The target is large ribosomal subunit protein uL18 from Candidatus Berkelbacteria.

Target sequence: MTRKNIRKIGVKNKIGQTMRPKLYVFRSNKEIYAQIIDGRSGKILVSASSLKIQDKKNKTQVAKIVGQKLAEKAKEASISQVIFNRRGYKYHGRVAALAEGARQSGLKF

Starting antibody Fv: VH: QVQLVQSGAEVKKPGSSVKVSCKASGGSFSKYAINWVRQAPGQGLEWMGGILPIFGPTNYAQKFQGRVTITADKSTSTAYMELSSLRSEDTAVYYCARNNKPIESKEYGMDVWGQGTTVTVSS VL: QSVLTQPPSASGTPGQRVTISCSGSSSNIGVLNVNWYQQLPGTAPKLLIYDNNKRPSGVPDRFSGSKSGTSASLAISGLQSEDEADYYCAAFFNVFGPRVFGGGIKLTVL

Backbone model:
Amino acid sequence: MTRKNIRKIGVKNKIGQTMRPKLYVFRSNKEIYAQIIDGRSGKILVSASSLKIQDKKNKTQVAKIVGQKLAEKAKEASISQVIFNRRGYKYHGRVAALAEGARQSGLKF
Amino acid sequence: QVQLVQSGAEVKKPGSSVKVSCKASGGSFSKYAINWVRQAPGQGLEWMGGILPIFGPTNYAQKFQGRVTITADKSTSTAYMELSSLRSEDTAVYYCARNNKPIESKEYGMDVWGQGTTVTVSS
Amino acid sequence: QSVLTQPPSASGTPGQRVTISCSGSSSNIGVLNVNWYQQLPGTAPKLLIYDNNKRPSGVPDRFSGSKSGTSASLAISGLQSEDEADYYCAAFFNVFGPRVFGGGIKLTVL
């Protein structure tokens, strides 16, 4: 039933999500940042941002590039699969572009 | 060098709220996390939460979830910590502290501290 | 629980080497980066060590940090009277501060 599914999701999230690395996304009006943290300890494993990208006129393309950079660093760190956490942002626009760039570069989530 | 200057001491009654400010000067603000740490008389250090001003997200210690609100105003380079429903055991010195490195680093410590704000909750 | 344990006190004499310990678990010290903070009476804490063994600028090299397994240590060589203070270990989780501090240890210089 719907009530059981809600409780199952809550319990499953605590167990499964604490073990896999988590991808967190942060954004402001002009910048986007993402980090992958160890699911158990919270240690930052890799990160990437738009802060040093010179051409920022196309914010969606910049976000995609950040996603690609993040996935490349994840591959170097032997991280292939993560839990995506958009931190309350809607999954569209720059957040979605970052996710697409990461997926295109081989990160599974 | 960056300095953190906090608002002055406060005396509060149980059940009320306190809001402590932490103004950064002489350096970068928005790209560094600001943490709040308190110390009750004769006790150790206790992390309450933090904020990353450039993006706005906060993270709170579970003990304070629901009672603490941490905010930042980038235009004034000021962070705030508000603690509600005060009790006598909230009597403490409240510190703000800034991380030593901006985002995208992996190795952090809090190398810049405010002078502390004494909050006394008298019953 | 995610508690860092320190003995309540330690002592030494000027010129000696003192080691201050911090015990944790596989879920904190075992996988997280350790900080050490010095607190003189009536003052804010001061960062001595971050990332287990790195000194910020201005911290003398007679302060050294190390980590093994689930324990961390702060060594102070050439002990001086001004080293008399409280010392806290902390495990640093991510960009948002150290969620866990040790209980602190009072170092007395005899």

All structures and binding outcomes described here are computed, not measured.

## Mutant 1: light V31W

The predicted affinity of light V31W (numbered sequentially along each chain) falls below that of the starting design, which remains the running best. Light V31 rests against target S41, whereas the tryptophan mutant cannot be placed reliably on the target. An indole ring may be too bulky for the space beside this target loop.

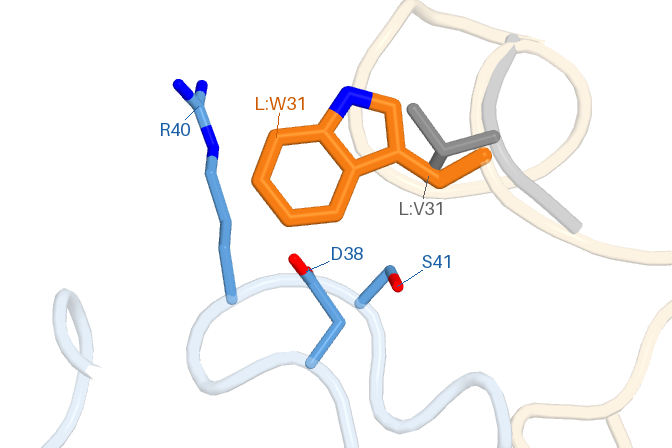
Light V31W overlaid on the earlier pose, with the old side chain in gray, the new one in orange and target D38, R40 and S41 in blue. Here and below, any dashes link polar atoms that lie close in one sampled model; the text counts only contacts that most of the models share.

## Mutant 2: heavy S105D, light G30V/N94F

Combining heavy S105D with light G30V/N94F loosens the predicted hold on the target. Beforehand, heavy S105 grazes target I44, light N94 packs against it, and light G30 has no stable partner. The mutant has no dependable bound model, so the added charge and added bulk cannot be assessed separately.

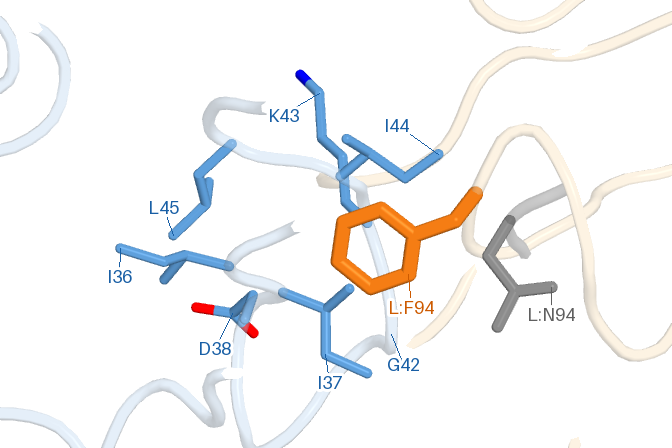
Light N94F overlaid on the earlier pose, near target I37, G42, K43 and I44.

## Mutant 3: heavy K101G

In the heavy K101G mutant, predicted recognition of the target is poorer. The lysine makes no persistent target contact, and the mutant's placement is uncertain, so contacts do not explain the loss. Glycine may make CDR-H3 too flexible to hold its binding shape.

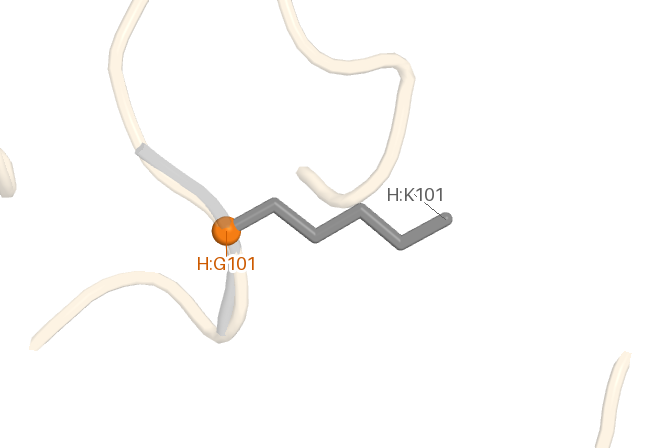
Heavy K101G overlaid on the earlier pose, with no target residue close enough to draw.

## Mutant 4: heavy P57M

Introducing heavy P57M gives tighter predicted binding, and this mutant becomes the running best. In CDR-H2, the proline lies against target F26 and R87. Methionine keeps target F26 and exchanges R87 for Y33, suggesting that its flexible, nonpolar side chain suits this aromatic patch. Elsewhere, light L32 gains contact with target K43, while heavy E104 loses its packing against target Y33.

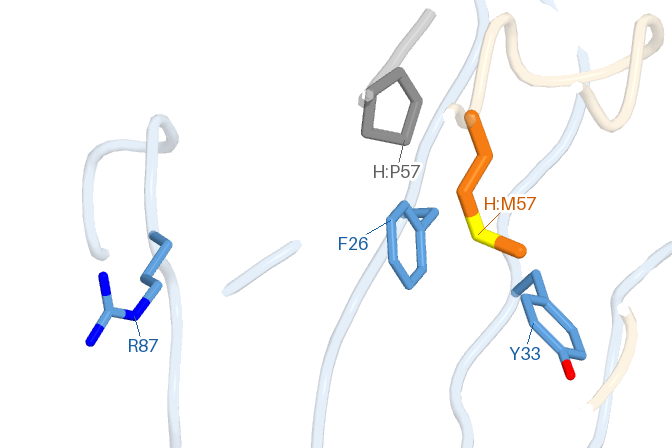
Heavy P57M beside target F26, Y33 and R87.

## Mutant 5: heavy K106M

Computed affinity is reduced after heavy K106M. In the running best, this CDR-H3 lysine only brushes target L45, and methionine makes similarly marginal contact with target I44 and L45. Heavy E104 also loses a salt bridge to target K73. The methionine apparently adds too little packing to offset that loss.

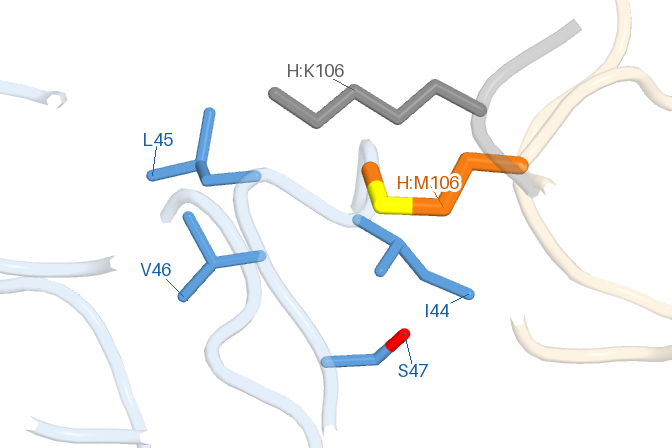
Heavy K106M beside target I44, L45, V46 and S47.

## Mutant 6: heavy N100H/S105N, light V31R

Versus the running best, heavy N100H/S105N with light V31R is predicted to be a much weaker binder. Neither heavy position engages the target consistently beforehand, but light V31 touches target S41 and forms a backbone hydrogen bond to target K43. No reliable complex emerges for the mutant. A long, charged arginine may fit poorly at light 31, although the heavy mutations could also be responsible.

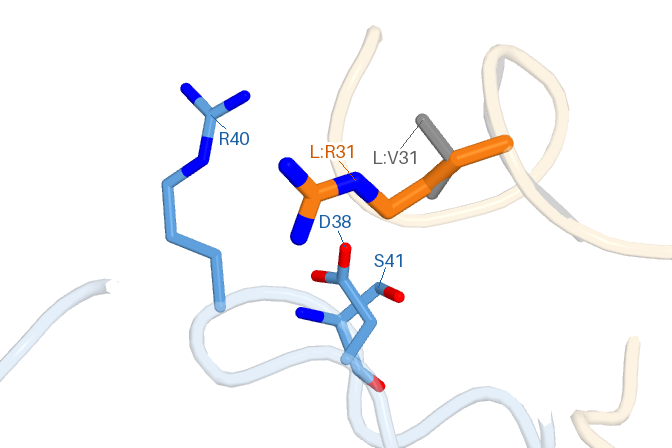
Light V31R overlaid on the earlier pose, near target D38, R40 and S41.

## Mutant 7: heavy M57P, light F92S/R99N

With heavy M57P and light F92S/R99N, predicted affinity rises far above the running best, and all three mutations are carried forward. The restored proline contacts target F26 and R87, where methionine contacts F26 and Y33. Neither CDR-L3 position has a stable target contact before or after mutation, yet the antibody shifts on the target. Heavy L52 now packs against target Y33, heavy I103 forms a backbone hydrogen bond to the same residue, and light F93 reaches target K43.

Because heavy 57 returns to its starting residue, the advantage over the starting design rests with the light pair, whose individual effects are unresolved. Their smaller side chains may let the binding loops settle differently.

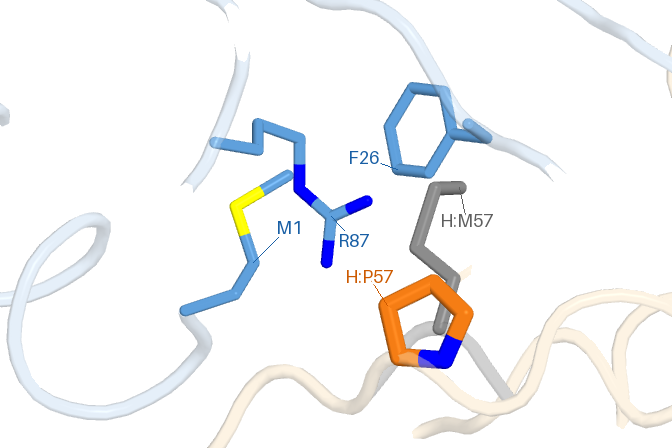
Heavy M57P near target M1, F26 and R87, with the previous binder overlaid on the new pose.

## Mutant 8: heavy K101G

Applied to the new running best, heavy K101G makes the predicted hold on the target much looser. Neither lysine nor glycine maintains a target contact here. The agreement with mutant 3 points to an indirect role, perhaps in supporting the conformation of CDR-H3.

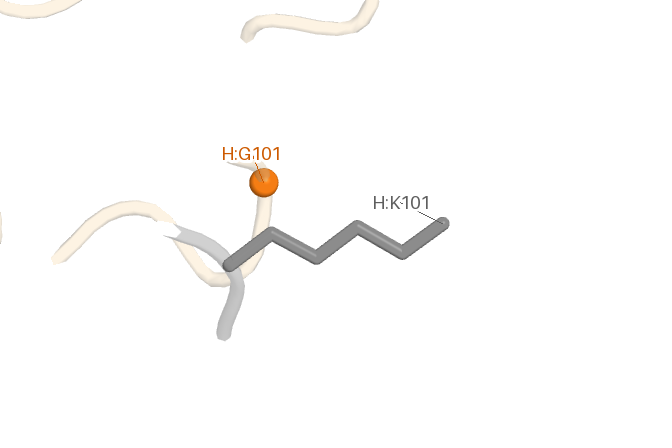
Heavy K101G with the previous binder overlaid on the new pose and no target residue near enough to show.

## Mutant 9: heavy N59T

In the heavy N59T mutant, modelled recognition is far poorer. This CDR-H2 position has no lasting target contact with either side chain. Elsewhere, light V31 and V95 gain packing against target S41 and I44, respectively, while heavy L52 loses target Y33 and light F93 loses target K43. Both lost contacts are among those gained in mutant 7, so the branched threonine may disturb that arrangement.

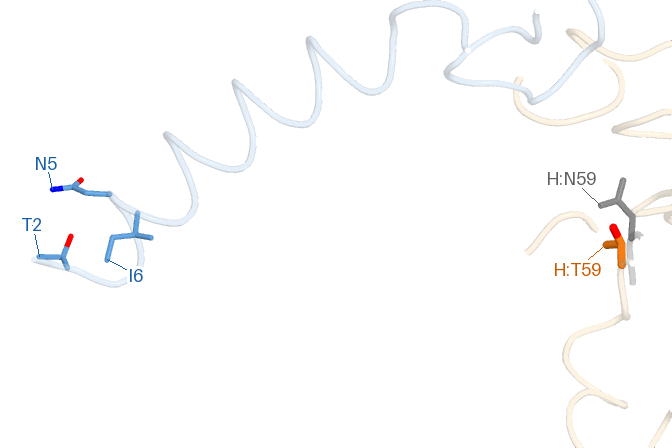
Heavy N59T with target T2, N5 and I6.

## Mutant 10: light F93D

Introducing light F93D is expected to loosen binding greatly. The CDR-L3 phenylalanine lies against target K43, and its backbone hydrogen-bonds to the backbone of target I44. The aspartate mutant has no well-defined binding geometry. Although an acid might seem a natural partner for lysine, this site appears to favor a large nonpolar surface, possibly against the lysine's hydrocarbon portion.

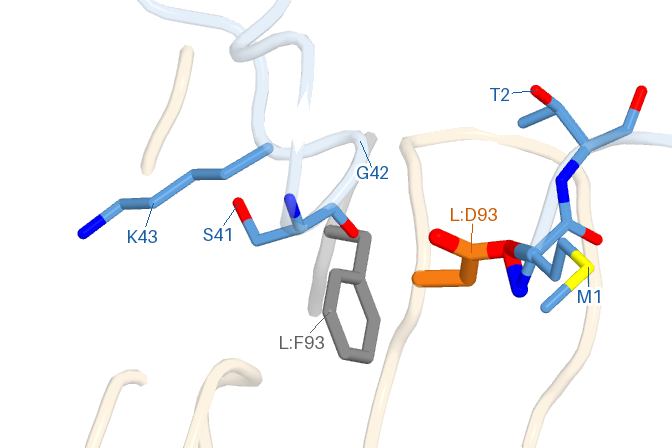
Light F93D with target M1, T2, S41, G42 and K43.

## Mutant 11: light N94M

Predicted affinity is sharply reduced after light N94M. The asparagine hydrogen-bonds to target Q35 while resting against target I44, and with methionine the complex cannot be modelled with confidence. Methionine offers nonpolar surface but cannot reproduce the amide's hydrogen bonding, which suggests a need for a compact polar residue. The result for mutant 2, which includes phenylalanine here, is consistent with this reading.

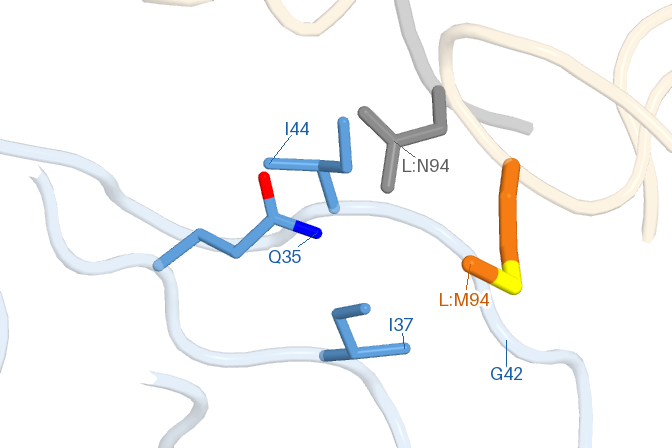
Light N94M beside target Q35, I37, G42 and I44.

## Mutant 12: heavy K106S

Versus the running best, heavy K106S is predicted to be about an equally good binder, and it is not carried forward. The lysine hydrogen-bonds to the backbone of target L45, whereas serine makes no sustained contact. That bond seems to contribute little, perhaps because it barely repays the cost of desolvating and ordering a lysine.

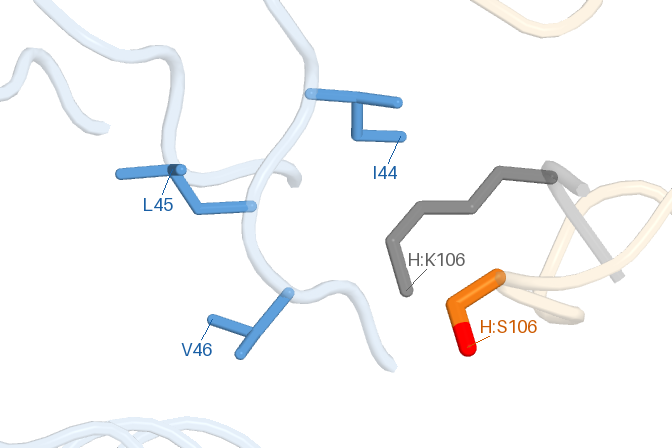
Heavy K106S beside target I44, L45 and V46.

## Mutant 13: heavy K106L

The predicted affinity of heavy K106L rises above the running best, and the mutation is retained. Leucine gives up the hydrogen bond to the target L45 backbone and packs against target I44 and V46. Covering these hydrophobic side chains is probably worth more than the polar contact. Methionine only skims this region in mutant 5, so leucine's branched shape may matter, although the two mutations are tested in different backgrounds.

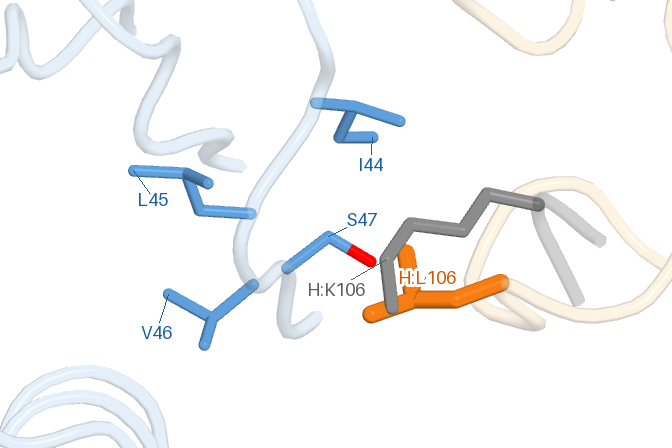
Heavy K106L beside target I44, L45, V46 and S47.

## Mutant 14: heavy I54L/E104Q, light V31W

Heavy I54L/E104Q together with light V31W greatly loosens the computed hold on the target. In the running best, heavy I54 contacts target E31, and light V31 makes a backbone hydrogen bond to target K43. Heavy E104 forms a backbone hydrogen bond to target S47 and both packs against and hydrogen-bonds to target S49. The mutant's placement is too uncertain to assign new contacts. Light V31W is unfavorable alone in mutant 1 and may contribute, but the effects of the heavy mutations are not isolated.

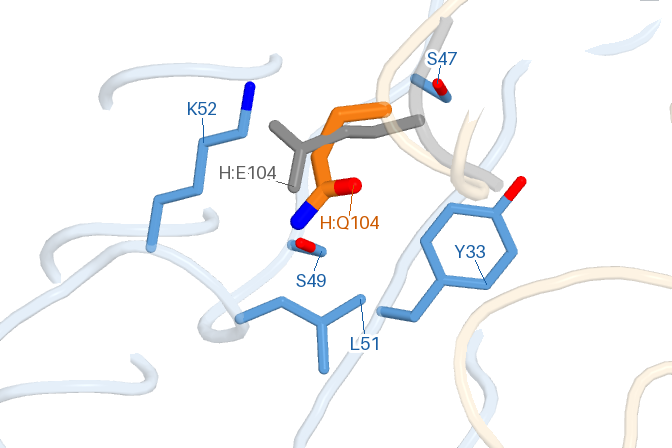
Heavy E104Q overlaid on the earlier pose, near target Y33, S47, S49, L51 and K52.

## Mutant 15: heavy I103F, light N94F/V95F

With heavy I103F and light N94F/V95F, predicted recognition is much poorer. Heavy I103 normally packs against target Y33 and L51 and makes a backbone hydrogen bond to that tyrosine. Light N94 engages target Q35 and I44, while light V95 lightly touches target Y33 and Q35. The mutant yields no trustworthy complex. The added rings may crowd the interface, and phenylalanine cannot supply the side-chain hydrogen bond of light N94, but no single cause can be assigned.

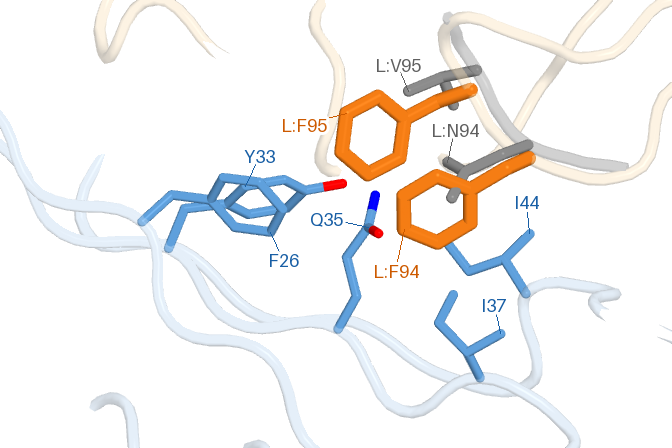
Light N94F/V95F overlaid on the earlier pose, near target F26, Y33, Q35, I37 and I44.

## Final design and target preferences

The best design overall is mutant 13, which differs from the start by heavy K106L and light F92S/R99N. It is predicted to bind far better than the starting design, and its interface is modelled with confidence.

Final sequence: VH: QVQLVQSGAEVKKPGSSVKVSCKASGGSFSKYAINWVRQAPGQGLEWMGGILPIFGPTNYAQKFQGRVTITADKSTSTAYMELSSLRSEDTAVYYCARNNKPIESLEYGMDVWGQGTTVTVSS VL: QSVLTQPPSASGTPGQRVTISCSGSSSNIGVLNVNWYQQLPGTAPKLLIYDNNKRPSGVPDRFSGSKSGTSASLAISGLQSEDEADYYCAASFNVFGPNVFGGGIKLTVL

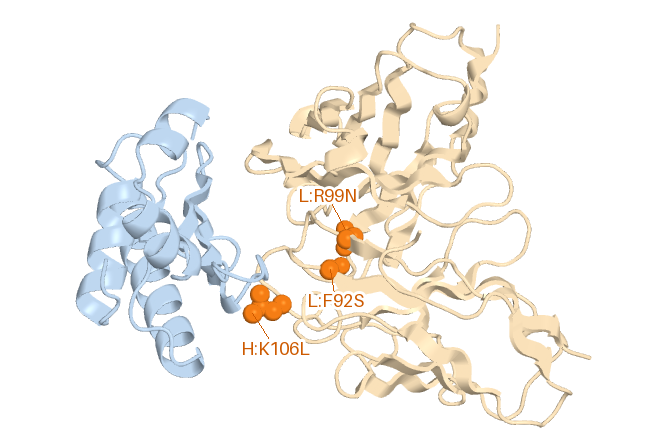
The final complex, with the target in pale blue, the binder in pale orange and the side chains that differ from the start as orange spheres.

The predictions favor a binder that covers target F26, Y33 and L51 with nonpolar side chains. Heavy L52 and F55 contact both aromatic residues, heavy P57 and light F96 add to the cover of target F26, and heavy I103 spans target Y33 and L51. Methionine is also favorable at heavy 57 in the starting background. Beside target I44 and V46, leucine is the preferred residue among those tried at heavy 106.

Along target S41 to I44, the models favor an aromatic residue at light 93, a compact valine at light 31, and an asparagine at light 94 that can hydrogen-bond to target Q35. Heavy E104 supplies further hydrogen bonds to target S47 and S49. Away from direct contact, the preferred combination is serine at light 92 with asparagine at light 99, keeping heavy N59 and K101.

The predictions disfavor tryptophan at light 31, aspartate at light 93 and large nonpolar residues at light 94. They also disfavor threonine at heavy 59 and glycine at heavy 101, so a position without a target contact should not be assumed free to change.